The target was the SOUL heme-binding protein from Flavobacteriales.

Target sequence: MYKYLFLLFSLIMFAQKYETQKYEVINKLDDFEIRYYPPAIKAKVSSGGNFSKLFKYISGNNEKNEKIAMTTPVYMSRKDEKITMEFVMPSKYSEKNMVPPNDKDIVLYRSIPGYYASITFGGYASVKKVNYYYDLLLNKIKDSELVVVGREPISLSYNSPYKVFNRRNEVLVEIEYKEN

Starting minibinder sequence: NEDIRILYLQLVELFQDAQEAYQEGGDEEDALEEIKEILPDIIEIAELLKEFVEKAIAEQAAAGQ

Modelled complex:
Amino acid sequence: MYKYLFLLFSLIMFAQKYETQKYEVINKLDDFEIRYYPPAIKAKVSSGGNFSKLFKYISGNNEKNEKIAMTTPVYMSRKDEKITMEFVMPSKYSEKNMVPPNDKDIVLYRSIPGYYASITFGGYASVKKVNYYYDLLLNKIKDSELVVVGREPISLSYNSPYKVFNRRNEVLVEIEYKEN
Amino acid sequence: NEDIRILYLQLVELFQDAQEAYQEGGDEEDALEEIKEILPDIIEIAELLKEFVEKAIAEQAAAGQ
Repeated sequence: MYKYLFLLFSLIMFAQKYETQKYEVINKLDDFEIRYYPPAIKAKVSSGGNFSKLFKYISGNNEKNEKIAMTTPVYMSRKDEKITMEFVMPSKYSEKNMVPPNDKDIVLYRSIPGYYASITFGGYASVKKVNYYYDLLLNKIKDSELVVVGREPISLSYNSPYKVFNRRNEVLVEIEYKEN
Repeated sequence: NEDIRILYLQLVELFQDAQEAYQEGGDEEDALEEIKEILPDIIEIAELLKEFVEKAIAEQAAAGQ
């Protein structure tokens, strides 16, 4: 009994590498979900070398020379030819204790809370796959008589550095939603 | 060094993504286009990894003096 419980606990501890952005699942449908995202602190960059700039920031390229834990997901969006990447700051950070970046290209901000439809897919989040799942999600939102707010696909990456489990990517689309 | 480990594992993951794109592409043209999309990411992470390794070596040399 204990050896199987210990083994299961070890697998759970090993798989849980990064803090994950919190959200509430409002409704779970067959192949997509509706979520509420509370505010979070995010670091955003769009100037090229996006991952390098954000990674250097969390690794100490900031006013406090502080290491900031990496989290999941990593946000990717494209508007025209401009690619934006965002890291979600660990939940222990707030507007009061945010660590200012040294790199002027990085914008720290508190996200606006909102409702999103989400669809999940595996493998590499190529432009082709993101567009495919974005179109699929839009059709499912329309079939559910929900109203889309956002104009651009947002892709999320939850990839594990150890590759212990299936890779997880998502497309998010902001929607109008009224709770009872 | 946690940063070096993270960058190394990210790089390994990107190579695995490229391998999957090459092997699972039903059309070679589509597979090559996907690999072309991944390569800039591989280059960025490799350059970043190199930078962090060089910094770590310099820090070890300073600590040894």

All structures and outcomes here were computed by a structure prediction model rather than measured, so real binding may differ.

The first step changed binder Glu13 to Ser and Glu51 to Leu, a pair predicted to be deleterious. Glu13, on the binder's first helix, had rested against target Asn159, whereas serine only grazed target Arg167. Glu51, on the second helix, had formed a salt bridge with target Lys56, which an uncharged leucine could not keep. Either loss could have mattered, and the starting design remained the running best.

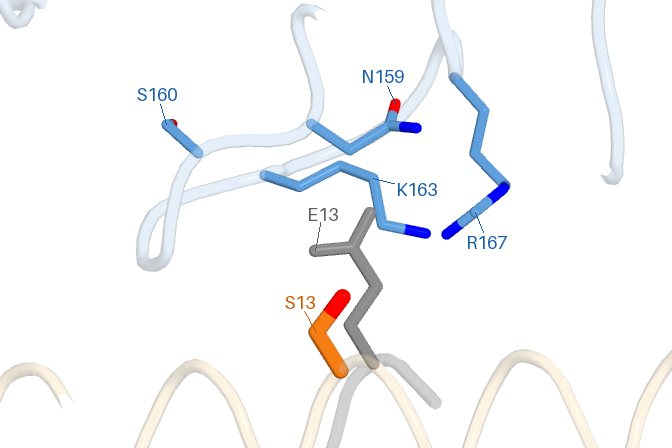
Binder Glu13 to Ser, with the old side chain in gray, the new one in orange, and target Asn159, Ser160, Lys163 and Arg167 in blue. Dashes in these pictures mark polar contacts in a single prediction; the discussion ignores those that don't recur across predictions.

Next came Glu34 to Ile and Asp41 to Glu, both on the binder's second helix. The prediction was strongly deleterious. Glu34 had lain against target Ser126, and Asp41 had hydrogen-bonded to target Tyr124. The variant could not be placed reliably on the target, so there were no new contacts to interpret. Possibly the branched, nonpolar isoleucine suited the serine poorly, or the extra carbon in glutamate spoiled the hydrogen bond's geometry.

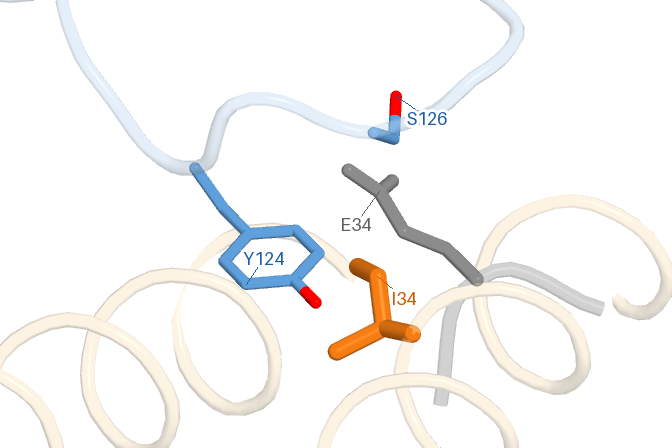
Binder Glu34 to Ile, shown with target Tyr124 and Ser126.

Changing binder Leu9 to Asn and Glu28 to Asp was predicted to be beneficial, and both replacements entered the running best. The contacts did not readily explain why. Leu9 had packed against target Pro161 and Tyr162, while Asn9 found no consistent partner, and loop position 28 had none before or after. Elsewhere, binder Gln10 gained a hydrogen bond to target Asn159, but binder Glu13 lost its contact with that residue and binder Glu20 lost its salt bridge to target Arg167.

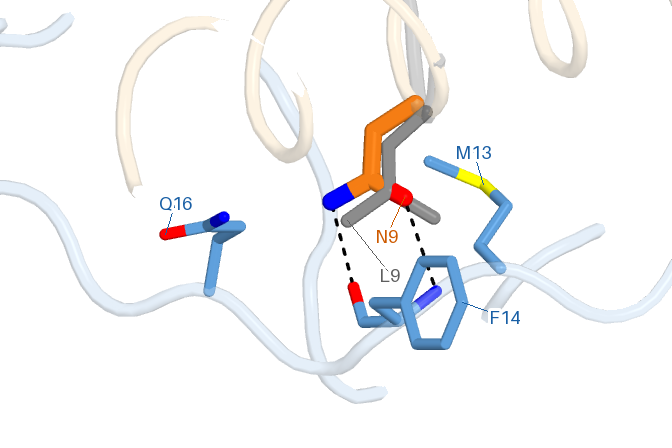
Binder Leu9 to Asn, with target Met13, Phe14 and Gln16 drawn.

The following step combined binder Asp17 to Asn with Glu44 to Asp and was predicted to be strongly deleterious. Asn17 stayed against target Tyr124 but exchanged a salt bridge with target Arg167 for a hydrogen bond. Glu44 had hydrogen-bonded to both the backbone and the side chain of target Ser52, and aspartate kept only the side-chain bond, perhaps for lack of reach. The binder also shifted, bringing its Arg5 and Ile6 against target Tyr162 and Pro161, respectively, and breaking the bond from its Gln10 to target Asn159. Neither replacement was kept.

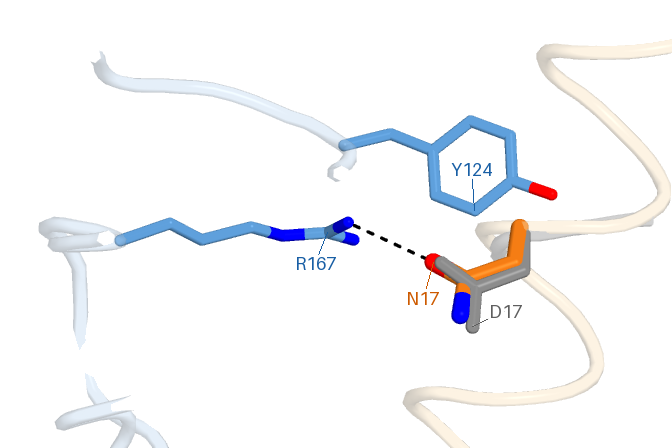
Binder Asp17 to Asn, beside target Tyr124 and Arg167.

Binder Gln10 to Met, Asp17 to Ala and Pro40 to Asn were then tried together. They were predicted to be beneficial and were all carried forward. Met10 gave up the hydrogen bond to target Asn159 and settled against target Phe51, a natural partner for a flexible, nonpolar side chain. Ala17 only brushed target Tyr124 and Arg167, so the old salt bridge was apparently dispensable in this combination. Position 40 made no lasting target contact in either form, although removing a proline may have steadied the second helix. Binder Asp30 also gained packing against target Lys128. No single replacement could be given the credit.

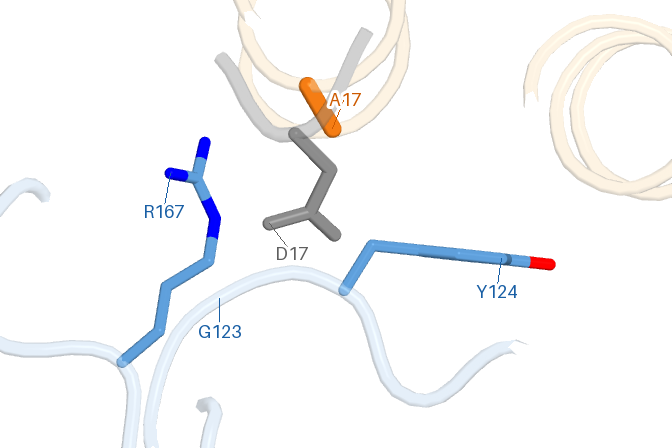
Binder Asp17 to Ala, shown with target Gly123, Tyr124 and Arg167.

On that new running best, binder Glu2 to Asp, Asp30 to Pro and Ile38 to Leu were predicted to be deleterious. Position 2 remained at the fringe of target Lys67, and Leu38 met target Tyr124 as isoleucine had. The clearest difference was at position 30, where proline lost the salt bridge and most of the contact with target Lys128. Proline also lacks the backbone NH used in helical hydrogen bonding, making it the likeliest cause, though it was not tested alone.

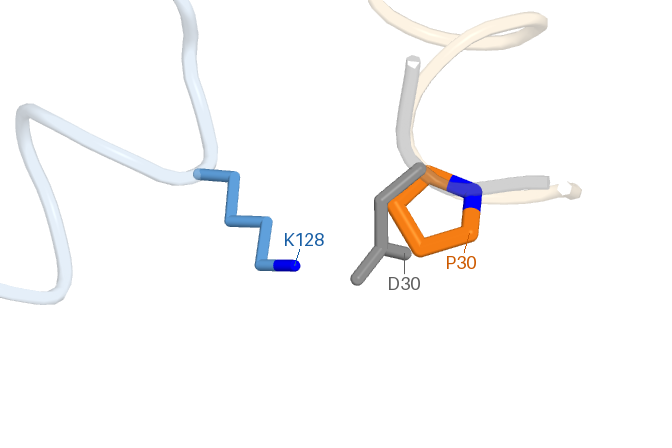
Binder Asp30 to Pro, next to target Lys128.

For binder Glu13 to Asp with Ile38 to Met, the predicted effect was neutral, and the running best stayed unchanged. In that running best, Glu13 held target Arg167 through a salt bridge and a backbone hydrogen bond, and aspartate retained the salt bridge. Met38 preserved the packing against target Tyr124, while binder Leu14 and Glu44 gained packing against target Tyr124 and Ser52, respectively. Keeping an acid at 13 and a nonpolar residue at 38 seemed sufficient, although opposing effects could have cancelled.

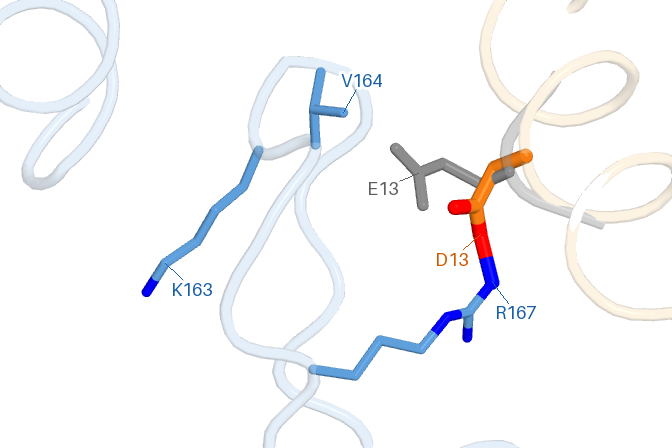
Binder Glu13 to Asp, with target Lys163, Val164 and Arg167.

Another step introduced Asp3 to Met, Met10 to Gln and Glu13 to Lys into the binder, with a strongly deleterious predicted result. Met3 still touched target Phe55, Ser59 and Lys67, but lacked aspartate's hydrogen bond to the serine and salt bridge to the lysine. Returning position 10 to glutamine removed the packing against target Phe51. Lys13 kept the backbone hydrogen bond to target Arg167 but put a positive charge where an acid had paired with it. Losing charge pairing at two sites along with a nonpolar contact plausibly accounted for the large drop.

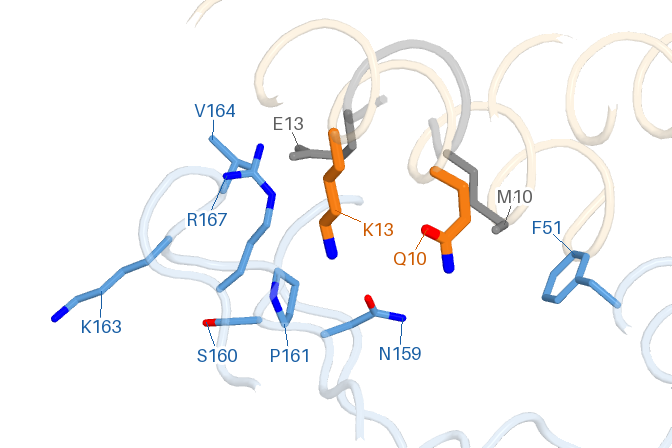
Binder Glu13 to Lys and Met10 to Gln, with target residues including Phe51, Asn159, Pro161 and Arg167.

Binder Leu7 to Phe and Glu37 to Tyr followed, and they too were predicted to be strongly deleterious. Phe7 stayed against target Phe55, as leucine had. Glu37 had fitted against target Tyr124, Ser126 and Val127 and hydrogen-bonded to the Val127 backbone, whereas tyrosine made no stable contact. A carboxylate is a good acceptor for a backbone NH, and the bulky ring probably could not take its place. Binder Leu14 gained contact with target Tyr124, but binder Asp3 lost its bond to target Ser59, and binder Glu34 and Leu48 lost their packing against target Tyr124 and Phe55, respectively.

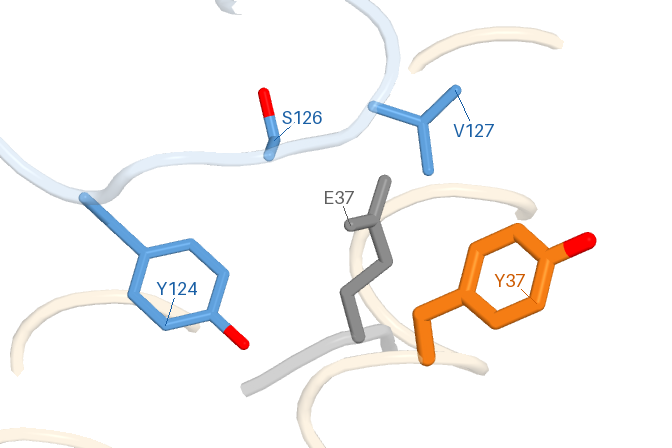
Binder Glu37 to Tyr, alongside target Tyr124, Ser126 and Val127.

Pairing binder Glu20 to Met with Glu34 to Asn gave a deleterious prediction. The salt bridge from Glu20 to target Arg167 had reappeared in the running best, and methionine offered no contact in its place. Glu34 had lain across target Tyr124 and Ser126, while the shorter asparagine scarcely reached the serine. Lost charge and lost reach may both have contributed.

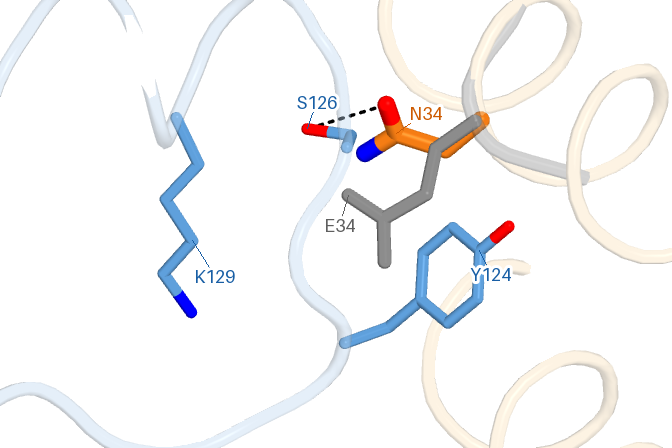
Binder Glu34 to Asn, with target Tyr124, Ser126 and Lys129.

The binder replacements Ile6 to Lys, Leu14 to Ile and Glu44 to Phe were predicted to be strongly deleterious. No dependable bound arrangement emerged, leaving only the old contacts as a guide. Ile6 had packed against target Phe55, and Leu14 had just skimmed target Tyr124. Glu44 had sat against target Gly49 while hydrogen-bonding to target Ser52. The step may therefore have created mismatches in both directions, with a charge on an aromatic patch and an aromatic ring at a polar site.

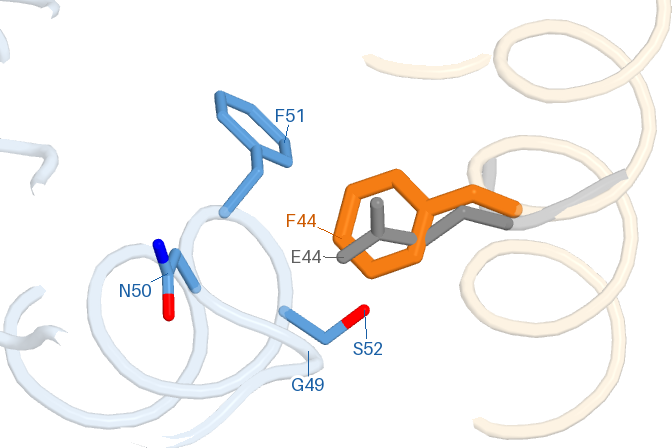
Binder Glu44 to Phe, shown with target Gly49, Asn50, Phe51 and Ser52.

Binder Met10 to Gly and Glu37 to Gly were predicted to be deleterious as a pair. Gly10 lost the contact with target Phe51, and Gly37 kept only a faint touch on target Tyr124, without the bond to the target's Val127 backbone. Glycine also tends to loosen helices, which may have added to the cost of removing these side chains.

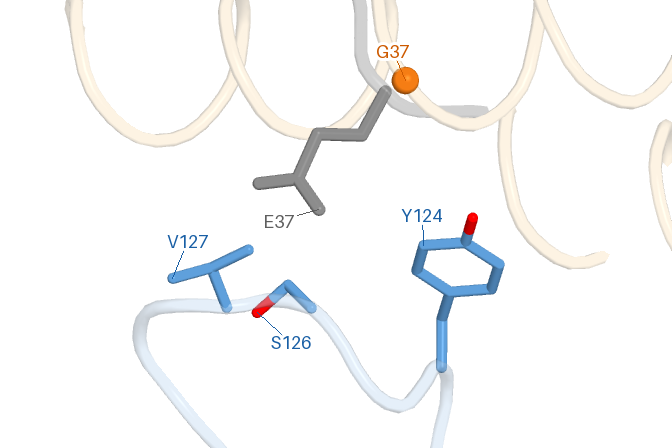
Binder Glu37 to Gly, beside target Tyr124, Ser126 and Val127.

With binder Leu7 to Trp and Glu44 to Ile, the prediction was strongly deleterious. Tryptophan reached target Phe51 as well as Phe55, but binder Asp3 and Ile6 both came away from Phe55, and Asp3 lost its bond to target Ser59. The large ring may have crowded its neighbors. Meanwhile, Ile44 made only glancing contact with target Phe51 and Ser52, and its side chain could not reproduce glutamate's hydrogen bonds.

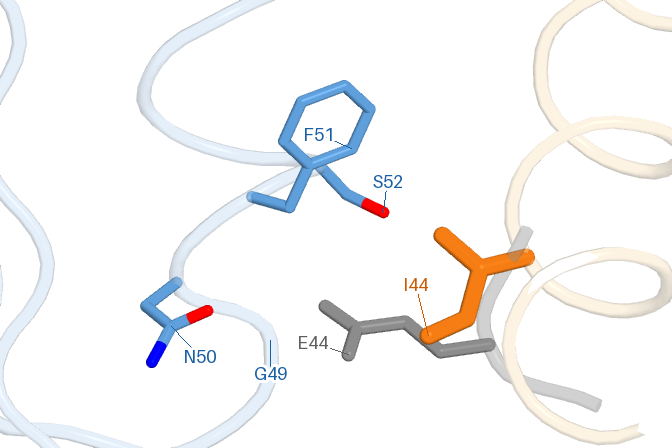
Binder Glu44 to Ile, with target Gly49, Asn50, Phe51 and Ser52.

A step combining binder Glu37 to Asp and Phe52 to Tyr was predicted to be deleterious. Aspartate kept the charge but hardly reached target Tyr124 and Val127 and lost the backbone bond, suggesting that length mattered here. Tyr52 preserved the packing against target Phe55, Lys56 and Ser59 and added a hydrogen bond to Ser59. However, binder Asp3 lost its own bond to that serine, so the new hydroxyl may merely have displaced an existing partner. Binder Asn9 gained contact with target Tyr162, without rescuing the pair.

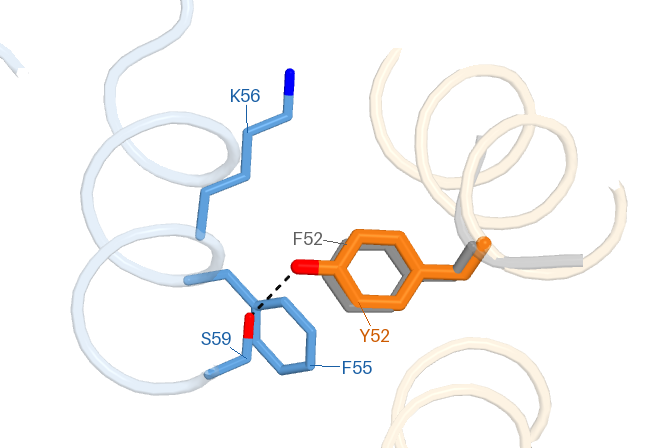
Binder Phe52 to Tyr, alongside target Phe55, Lys56 and Ser59.

Changing binder Asp3 to Ser and Leu48 to Ala was also predicted to be deleterious. Serine maintained the contact with target Phe55 and the hydrogen bond to target Ser59, but not the salt bridge to target Lys67. Leu48 had nestled among target Phe51, Ser52, Phe55 and Lys56, whereas alanine only grazed Ser52. A new hydrogen bond from binder Glu44 to the target's Phe51 backbone apparently did not make up for the missing bulk and charge.

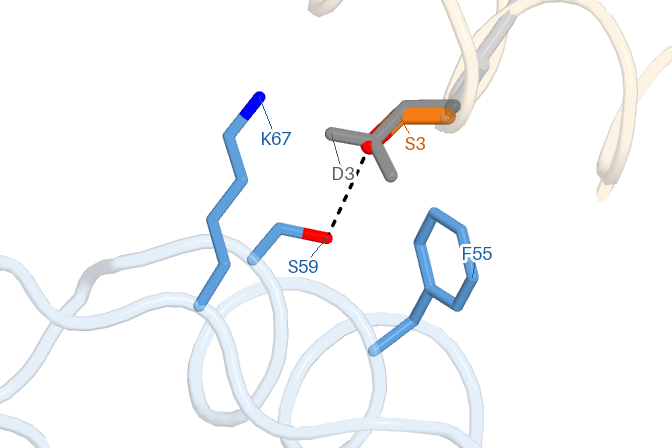
Binder Asp3 to Ser, with target Phe55, Ser59 and Lys67.

The overall best was the design from the fifth step, carrying Leu9 to Asn, Gln10 to Met, Asp17 to Ala, Glu28 to Asp and Pro40 to Asn. Together these were predicted to be strongly beneficial relative to the start, and the interface was modelled with confidence.

Final binder sequence: NEDIRILYNMLVELFQAAQEAYQEGGDDEDALEEIKEILNDIIEIAELLKEFVEKAIAEQAAAGQ

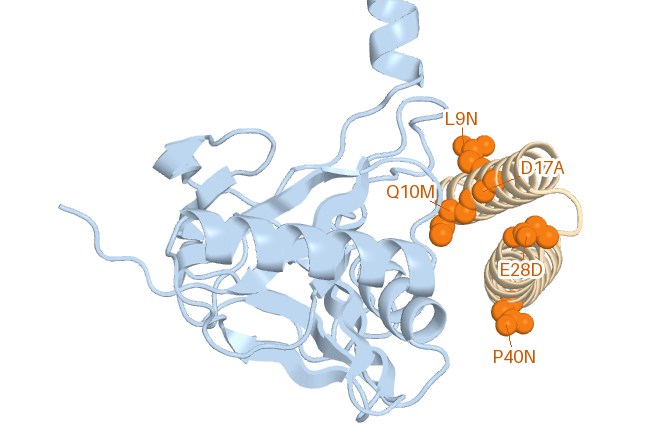
The whole final complex, with the target in pale blue, the binder in pale orange and the side chains that differ from the start as orange spheres.

For this target, the predictions favored nonpolar packing against its aromatic residues, bordered by well-placed acids. Binder Ile6, Leu7, Met10, Ile45, Leu48 and Phe52 covered the target helix bearing Phe51 and Phe55. Target Tyr124 was met by a hydrogen bond from binder Asp41 and a nonpolar side chain at binder position 38, where isoleucine or methionine appeared to serve. Glutamate was favored at binder positions 37 and 44, probably because it could reach the target backbone at Val127 and Ser52, and at 34, beside target Tyr124 and Ser126. Other binder acids matched the target's positive charges: Asp3 with Lys67, Glu13 and Glu20 with Arg167, Asp30 with Lys128, and Glu51 with Lys56. Binder position 17 did not appear to need an acid.

Because every step combined replacements, the preferences at single positions remained inferences. Within that limit, the predictions favored binders that avoided neutralizing or reversing those paired acids, shortening Glu37 or Glu44, or exchanging either for a hydrophobic side chain. They also went against variants with a large aromatic ring at 7, a charge at 6, a small residue at 48, or a new glycine or proline within the binding helices.